How does a small helical protein grip a site made mostly of loops? On this target, a lactococcin 972 family bacteriocin from Streptomyces, the loops mix tryptophan and proline rings with aspartates, amides and backbone polar groups. A binder has to cover the greasy surfaces without stranding the polar ones away from water or a partner.

The target sequence is: MPTRKKITKIGAATIAAAALLTASPAFAKDVDSKTNGVHAWSYGKNSQVAVKDTVADGWWVYALFQRQKSSTNIQLSNKQGAGKTTYSDNYPNNLITAIRGVVQQDWAPDWYGPTVATGR

The starting minibinder, 70 residues long, is: SDEDAVRENIRALRRFFRRHARLLPRGGAERGRRPMRKLVASAEKIGVPRLVRVARALFREFLRLAAAAQ

Folding the sequences together gives this model.
């Protein structure tokens, strides 16, 4: 069952690359990606990402995101349980360009929230 | 949008069924009910009739596969 991770990486990288081509600091803002079970957001003027598990379903959650200096997907996992939030490191010189909340589900593909560009 | 996200999850689930339906172990059939109910509930909350029909059809297909695996 490893193919889900490859599909996630390809999709997120594609969207983030498009966001980089259109990014302007004048229109950049912190953004949210929400769906049933997860809330991911950027903060600190797109220097950090947070991800919160929002449903007590026994599944863990993560954020996929990209920063300005790479097209590689970065994963921030939250296995702490419902109501808890996990925070990324702070990189003010390598700002977040796109984020996506995801729920890791048993016996199904992961559940993906929207990919949201920051404008960076 | 929420609608686009649900559509993407429907596509992912269809690929999952094509690849893995023959591999439903007994415990897997029971555990798979939760993500299927989540898909249907999410589609119903959005309220687009075509999405609701597709989500419900996928859930029925899952139930048939789970029954056949018993």
């Amino acid at each position: 069952m490893p193919t889900r991770k490859k599909i996630t990486k390809i999709g997120a990288a594609t969207i983030a690359a498009a966001a980089l081509l259109t990014a302007s600091p004048a229109f950049a803002k912190d953004v949210d990606s929400k769906t049933n079970g997860v809330h991911a957001w950027s903060y600190g003027k797109n220097s950090q990402v947070a991800v919160k598990d929002t449903v007590a379903d026994g599944w863990w959650v993560y954020a996929l995101f990209q920063r300005q200096k790479s097209s590689t997907n970065i994963q921030l996992s939250n296995k702490q349980g419902a109501g808890k939030t996990t925070y990324s490191d702070n990189y003010p010189n390598n700002l977040i360009t796109a984020i996506r909340g995801v729920v890791q589900q048993d016996w199904a593909p992961d559940w993906y929230g929207p990919t949201v560009a920051t404008g960076r | 949008s929420d609608e686009d996200a649900v559509r993407e999850n429907i596509r992912a689930l269809r690929r999952f069924f094509r690849r893995h339906a023959r591999l439903l172990p007994r415990g897997g059939a029971e555990r798979g009910r939760r993500p299927m109910r989540k898909l249907v509930a999410s589609a119903e909350k959005i309220g687009v009739p075509r999405l609701v029909r597709v989500a419900r059809a996928l859930f029925r297909e899952f139930l048939r596969l789970a029954a056949a695996a018993q």

All structures and outcomes here are computed, with no binding measured. Each step makes one or more mutations in the binder and is compared with the running best, initially the starting design.

What happens when p.Asn9Glu and p.Pro35Tyr are made together? Binder Asn9 lies against target Trp111 and hydrogen-bonds to the backbone of Tyr112, while binder Pro35 touches target Trp59 and Ala108.

Result: The pair ranks lower, and the model cannot place the binder reliably. Either the new charge or the larger ring could be responsible.

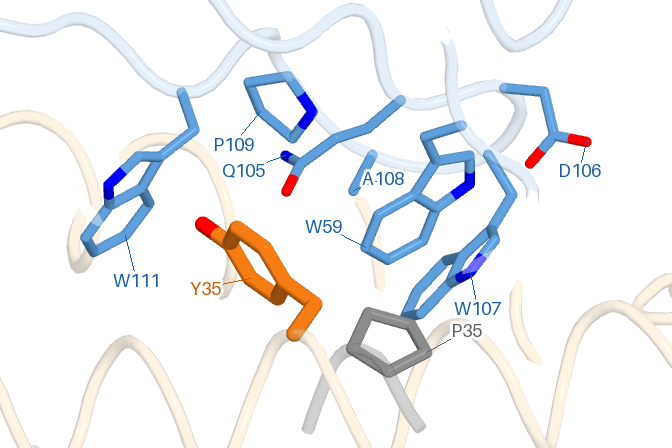
Close-up of p.Pro35Tyr, with the old side chain gray, the new one orange, and target residues, including Trp59 and Ala108, blue. Here and below, any dashes link polar atoms that lie close in one sampled model; the description keeps to bonds found in a majority of the models.

How does the binder fare with p.Phe16His, p.Arg19Lys and p.Lys38Glu? Its Phe16 covers target Trp107, Ala108 and Pro109, and its Arg19 has no lasting partner. Its Lys38 touches target Asn36 and Trp111 and hydrogen-bonds to the Asn36 backbone.

Result: These mutations are expected to hurt, and no dependable complex emerges. A more polar ring and a reversed charge are both plausible causes.

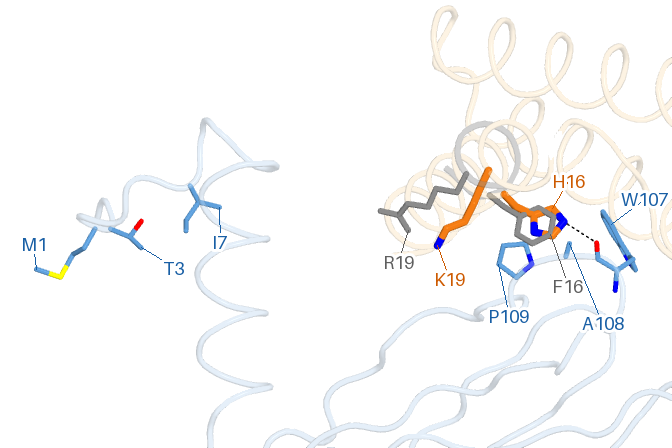
The mutations p.Phe16His and p.Arg19Lys with target Ile7, Trp107, Ala108 and Pro109.

What does p.Pro35Ala do alone? It replaces the binder ring that meets target Trp59 and Ala108 with a methyl group.

Result: The variant is less likely to bind, by the model, and its placement is uncertain. Alanine generally suits helices, but in this sequence proline may supply useful packing or shape.

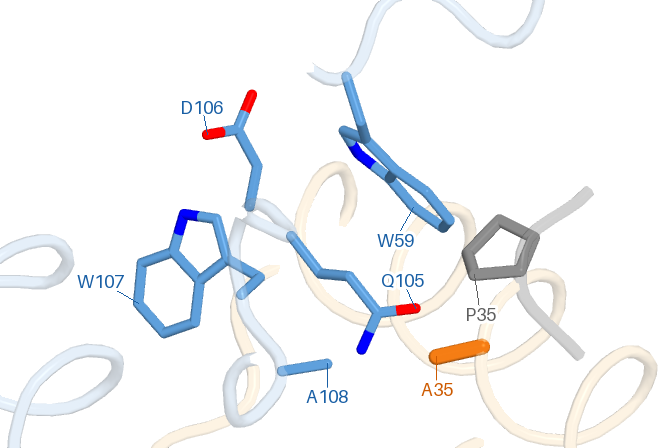
A view of p.Pro35Ala with target Trp59, Gln105 and Ala108.

What follows from p.Asn9Val with p.Pro25Leu? Binder Asn9 contacts target Trp111 and the Tyr112 backbone, and binder Pro25 rests on target Trp107.

Result: The combination is predicted to be severely damaging, leaving no clear binding arrangement. Valine's side chain cannot form hydrogen bonds, which may matter, though its effect is not separated from the leucine's.

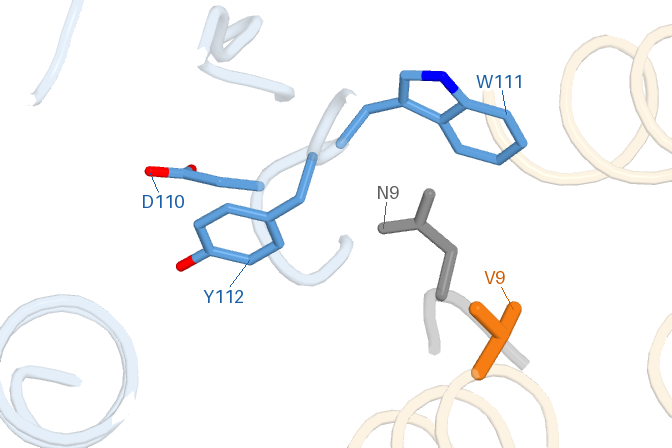
The p.Asn9Val variant laid onto the earlier design's pose, with target Asp110, Trp111 and Tyr112.

How does the site respond to p.Arg34Ile, p.Pro35Tyr and p.Ser42Phe? Binder Arg34 touches target Asp57 and Trp59 and hydrogen-bonds to the Asp57 backbone. Binder Pro35 meets target Trp59 and Ala108, and binder Ser42 meets target Trp111.

Result: This set ranks lower, with a pose too uncertain to read. Two added aromatic rings might crowd the interface, or the arginine's bond might be missed.

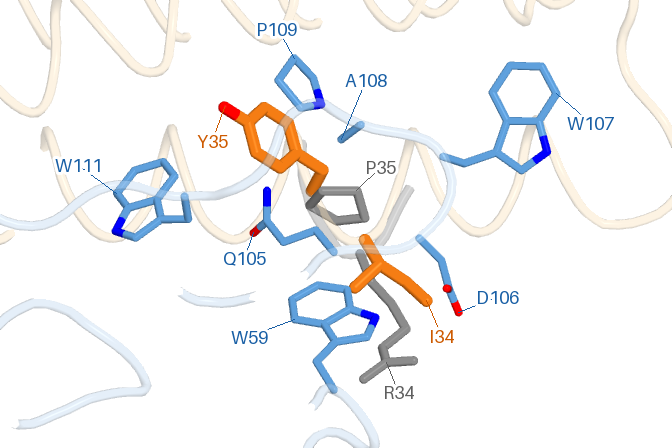
The variant's p.Pro35Tyr and p.Arg34Ile, overlaid on the earlier pose, with target Trp59, Ala108 and Trp111.

What is the effect of p.Leu13Ala? Binder Leu13 leans on the ring of target Pro109.

Result: Shortening it is expected to hurt, and the model settles on no trustworthy pose. Alanine probably reaches too little of the proline.

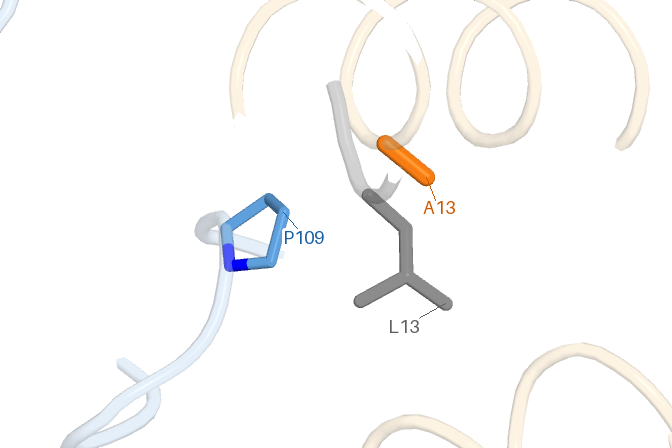
The mutation p.Leu13Ala beside target Pro109.

How does p.Asn9Glu behave by itself? The binder amide it replaces sits on target Trp111 and bonds to the Tyr112 backbone.

Result: It ranks far lower, again without a reliable complex, and here the loss belongs to position 9 alone. Glutamate is longer, charged and unable to donate a side-chain hydrogen bond, so it likely matches this backbone poorly.

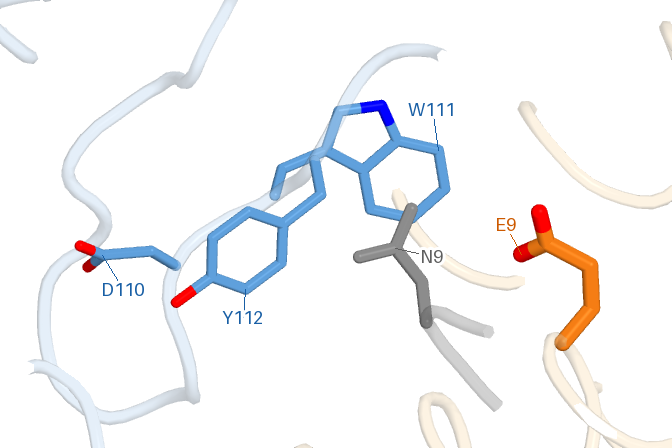
The p.Asn9Glu variant superimposed on the earlier pose, with target Asp110, Trp111 and Tyr112.

What about p.Leu13Met? It exchanges the binder's branched leucine, which touches target Pro109, for an unbranched chain.

Result: The mutation is predicted to be highly advantageous and enters the running best. Met13 reaches target Ala108 as well as Pro109, and binder Lys38 gains a hydrogen bond to target Gln105. The longer, flexible chain seems to follow the loop more closely.

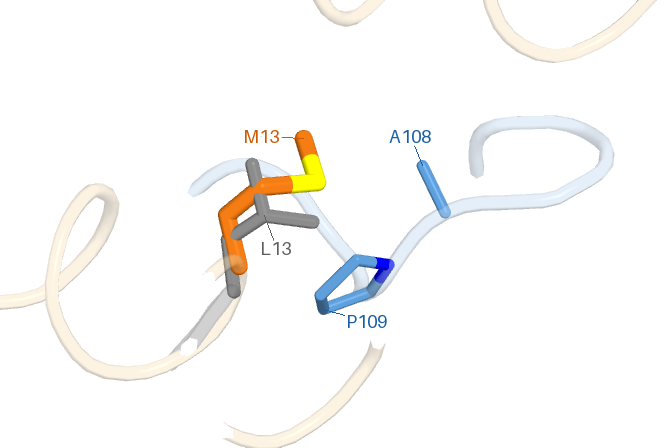
Close-up of p.Leu13Met with target Ala108 and Pro109.

Where does p.Arg31Ile leave the design? In the running best, binder Arg31 lies along target Trp107 and forms a salt bridge with Asp106.

Result: By the model, binding becomes less likely. Ile31 keeps the tryptophan contact but loses the salt bridge, suggesting that the charged tip contributes something that packing alone does not.

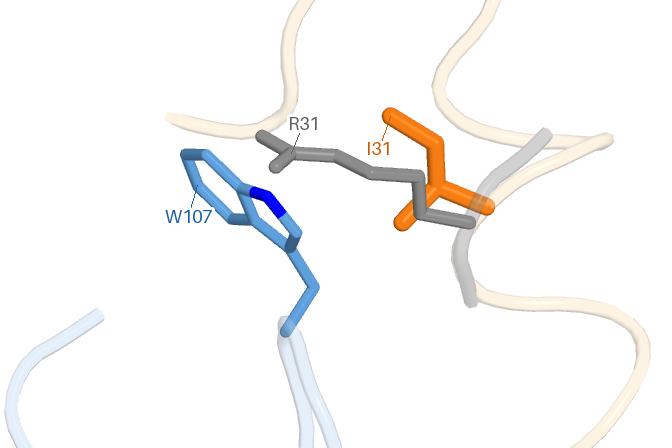
The mutation p.Arg31Ile and target Trp107, with the old binder laid onto the new pose.

What comes of combining p.Glu8Gln, p.Phe16Val and p.Lys38Met? Binder Glu8 pairs with target Arg100, and binder Phe16 spans target Trp107 to Pro109. Binder Lys38 touches target Trp111 and hydrogen-bonds to Gln105 and the Asn36 backbone.

Result: Together they are expected to hurt greatly, and the binder has no well-defined position. Two charges and an aromatic ring disappear at once, so no single cause can be assigned.

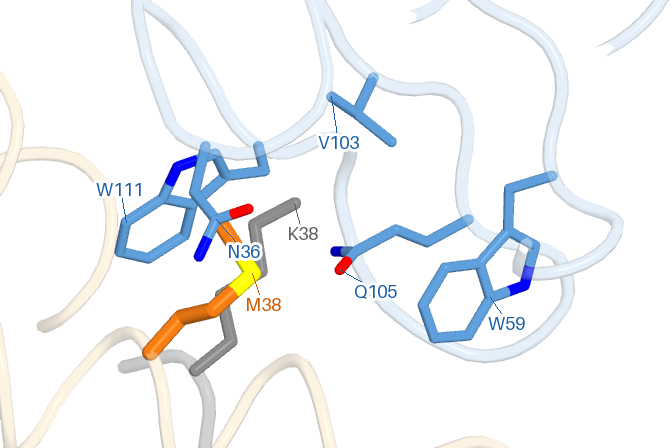
A view of p.Lys38Met with target Asn36, Gln105 and Trp111.

What does the extra methyl group of p.Ser42Thr do? Binder Ser42 sits against target Trp111.

Result: The variant ranks much lower. Thr42 still touches Trp111 and even adds a hydrogen bond to target Asn36, so the contacts do not explain the drop. Threonine's branching, often awkward in a helix, is one possibility.

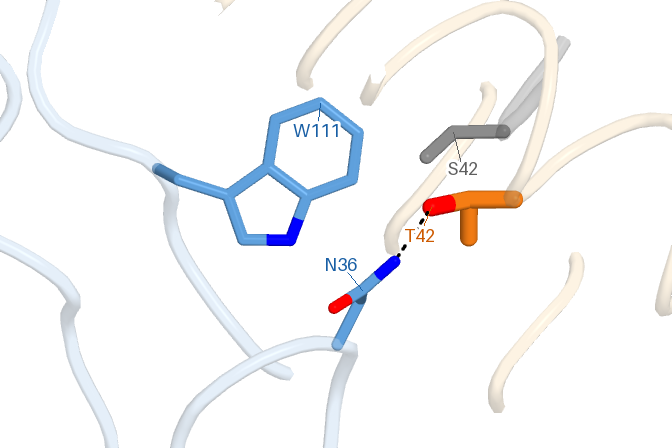
The mutation p.Ser42Thr with target Asn36 and Trp111.

How do two conservative mutations, p.Phe16Tyr and p.Lys38Arg, fare? Binder Phe16 contacts target Trp107, Ala108 and Pro109, while binder Lys38 engages target Asn36, Gln105 and Trp111.

Result: The pair is predicted to be damaging, despite keeping those contacts. Tyr16 adds a hydrogen bond to the target's Trp107 backbone, Arg38 adds one to target Asn36 plus a salt bridge to Asp57, and binder Pro35 now touches target Gln105. These gains leave the decline unexplained, although burying polar groups can cost more than their bonds repay.

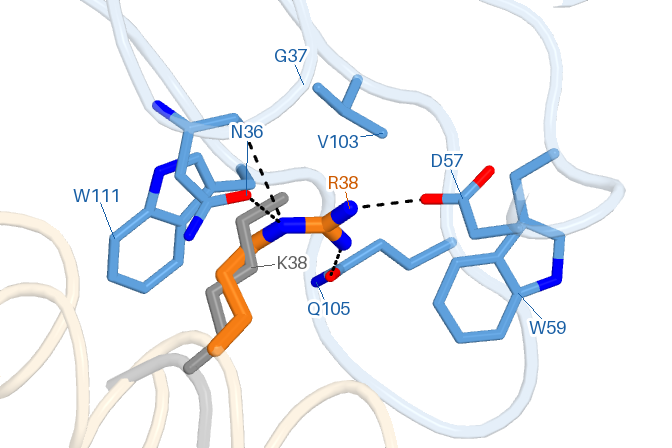
Close-up of p.Lys38Arg among target Asn36, Asp57, Gln105 and Trp111.

What happens with p.Ala5Ser and p.His20Gln? Binder Ala5 touches target Pro114 in the running best, whereas binder His20 makes no consistent contact.

Result: The model finds binding far less likely and offers no firm pose. A hydroxyl may suit the proline surface poorly, but an effect of Gln20 on the binder's own fold cannot be excluded.

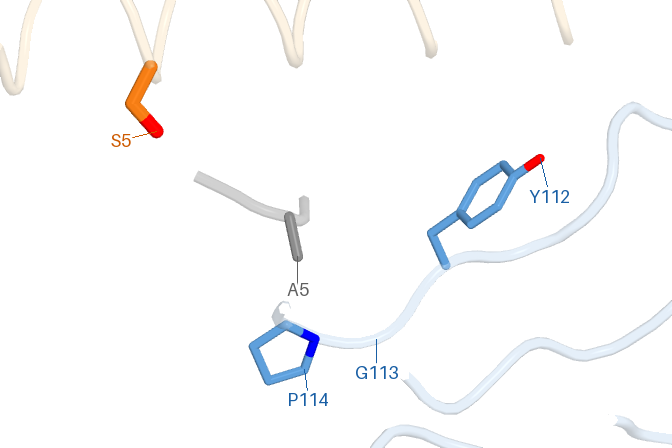
The p.Ala5Ser variant set onto the earlier pose, with target Tyr112, Gly113 and Pro114.

What does p.Ala12Gly do in the company of p.Ser42Thr? Binder Ala12 rests on target Pro109, and binder Ser42 on target Trp111.

Result: This variant ranks far below the running best. Gly12 only grazes Pro109, while Thr42 again touches Trp111 and bonds to target Asn36. The threonine alone gives a large drop, so any added cost of glycine is unknown.

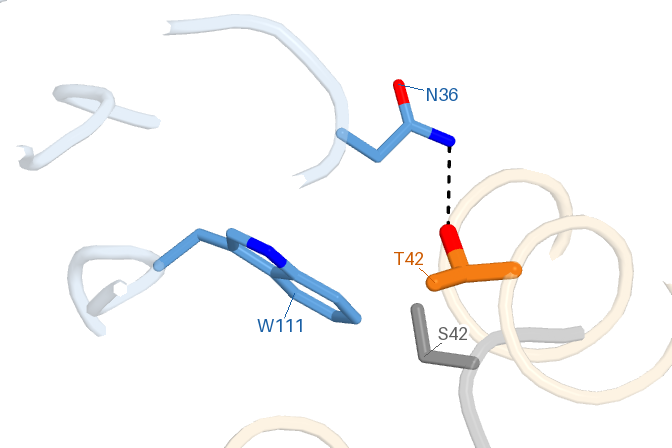
Target Asn36 and Trp111 alongside p.Ser42Thr.

How does p.Met13Trp suit the loop? Binder Met13 lies across target Ala108 and Pro109.

Result: Tryptophan is expected to hurt badly. It touches the same residues, and binder Pro35 gains contact with target Gln105, but binder Lys38 loses its hydrogen bond to that glutamine. The rigid, bulky ring may shift how the binder sits.

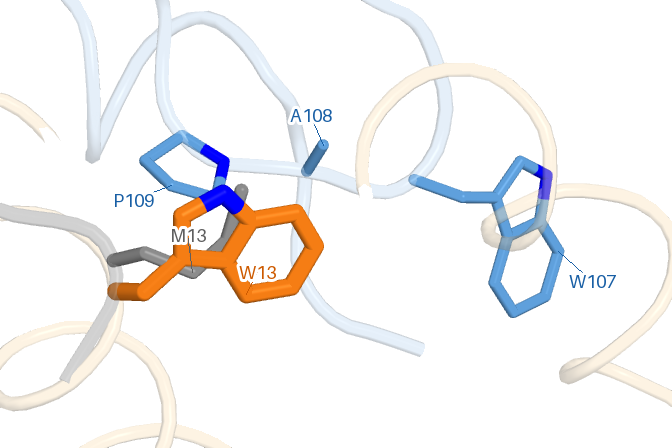
The mutation p.Met13Trp with target Trp107, Ala108 and Pro109, the old binder overlaid on the new pose.

What is the joint effect of p.Pro35Ala, p.Lys38Arg and p.Leu39Met? Binder Pro35 touches target Trp59 and Ala108, binder Lys38 bonds to target Asn36 and Gln105, and both Lys38 and binder Leu39 meet target Trp111.

Result: The set is expected to help, and all three join the running best. Ala35 keeps only Trp59, and Met39 stays on Trp111. Arg38 retains the lysine's partners and adds a further hydrogen bond to target Asn36, contact with Val103 and a salt bridge to Asp57. Binder Asn9 and Arg31 also settle against target Tyr112 and Asp106, respectively. Since Ala35 and Arg38 each appear in lower-ranking variants, their value probably depends on the surrounding sequence.

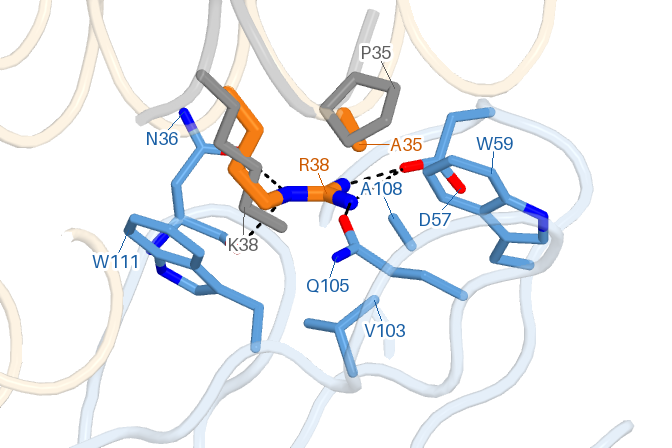
The mutations p.Lys38Arg and p.Pro35Ala with target Asn36, Asp57, Trp59, Val103, Gln105 and Trp111.

How do p.Leu23Glu and p.Arg34Leu change the picture? Binder Leu23 just brushes target Trp107, while binder Arg34 touches target Trp59 and hydrogen-bonds to the Asp57 backbone.

Result: The pair ranks higher and is carried into the running best. Glu23 stays at the fringe of Trp107, Leu34 lies on Trp59, and binder Arg31 takes over the bond to the Asp57 backbone. Dividing packing and hydrogen bonding this way may be favorable, though neither mutation is tested alone.

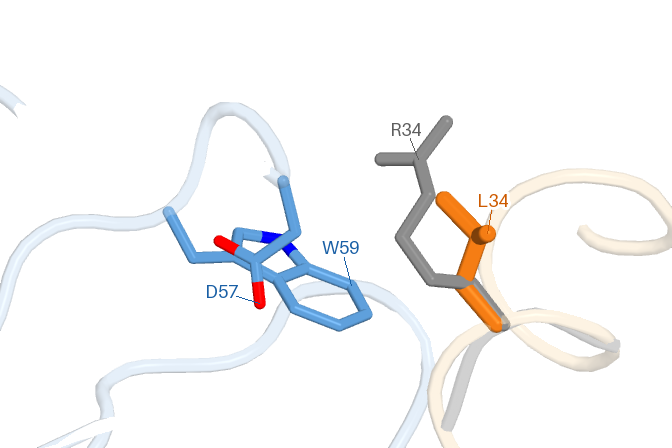
The mutation p.Arg34Leu with target Asp57 and Trp59, the old binder superimposed on the new pose.

What does p.Asn9Met do? Binder Asn9 now touches target Trp111 and Tyr112 and hydrogen-bonds to the latter's backbone.

Result: It is predicted to be damaging and is not kept. Met9 touches both aromatic residues but loses the hydrogen bond. Binder Ala12 also leaves target Pro109, although binder Glu8 regains its salt bridge with target Arg100. As with glutamate and valine, the missing amide is a plausible cause.

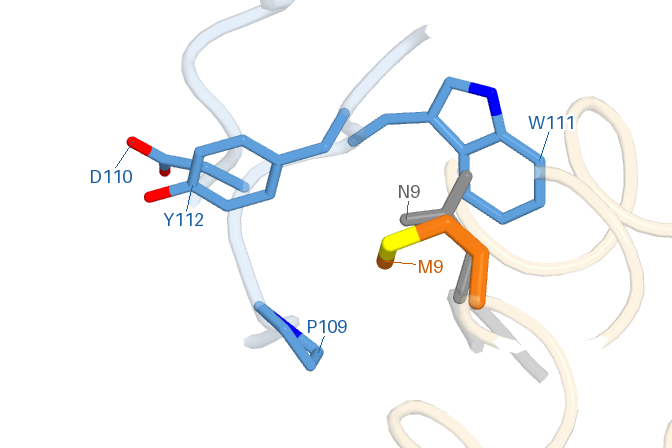
Close-up of p.Asn9Met with target Pro109, Trp111 and Tyr112.

The best design overall carries p.Leu13Met, p.Leu23Glu, p.Arg34Leu, p.Pro35Ala, p.Lys38Arg and p.Leu39Met. It ranks far higher than the start, and its interface is predicted with confidence.

Its sequence is: SDEDAVRENIRAMRRFFRRHARELPRGGAERGRLAMRRMVASAEKIGVPRLVRVARALFREFLRLAAAAQ

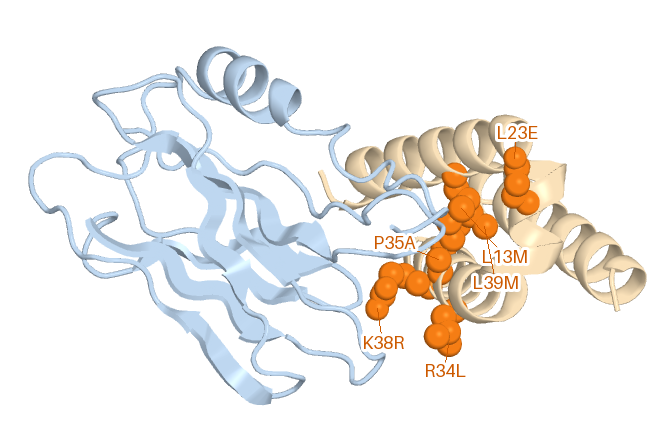
The whole final complex, with the target pale blue, the binder pale orange, and side chains that differ from the start as orange spheres.

What, then, does this target want? The predictions favor well-fitted nonpolar cover for its loop from Trp107 to Trp111. The clearest case is binder position 13, where flexible methionine outranks leucine, while alanine appears too small and tryptophan too large. Around it, binder Phe16 spans target Ile7 and Trp107 to Pro109, binder Ala12 meets Pro109, and binder Leu24 meets Trp107. The binder's Met39 and small Ser42 cover target Trp111, its Leu34 and Ala35 cover target Trp59, and its Ala5 fits against target Gly113 and Pro114.

The predictions also favor a few polar anchors on the binder: asparagine at 9 for the target's Tyr112 backbone, arginine at 31 beside target Asp57 and Asp106, and a long positive side chain at 38 for target Asn36, Asp57 and Gln105. Arginine is favored there only as part of a set with Ala35 and Met39. They argue against replacing the amide at 9, putting isoleucine at 31 or threonine at 42, and assuming that an extra hydrogen bond makes a better design.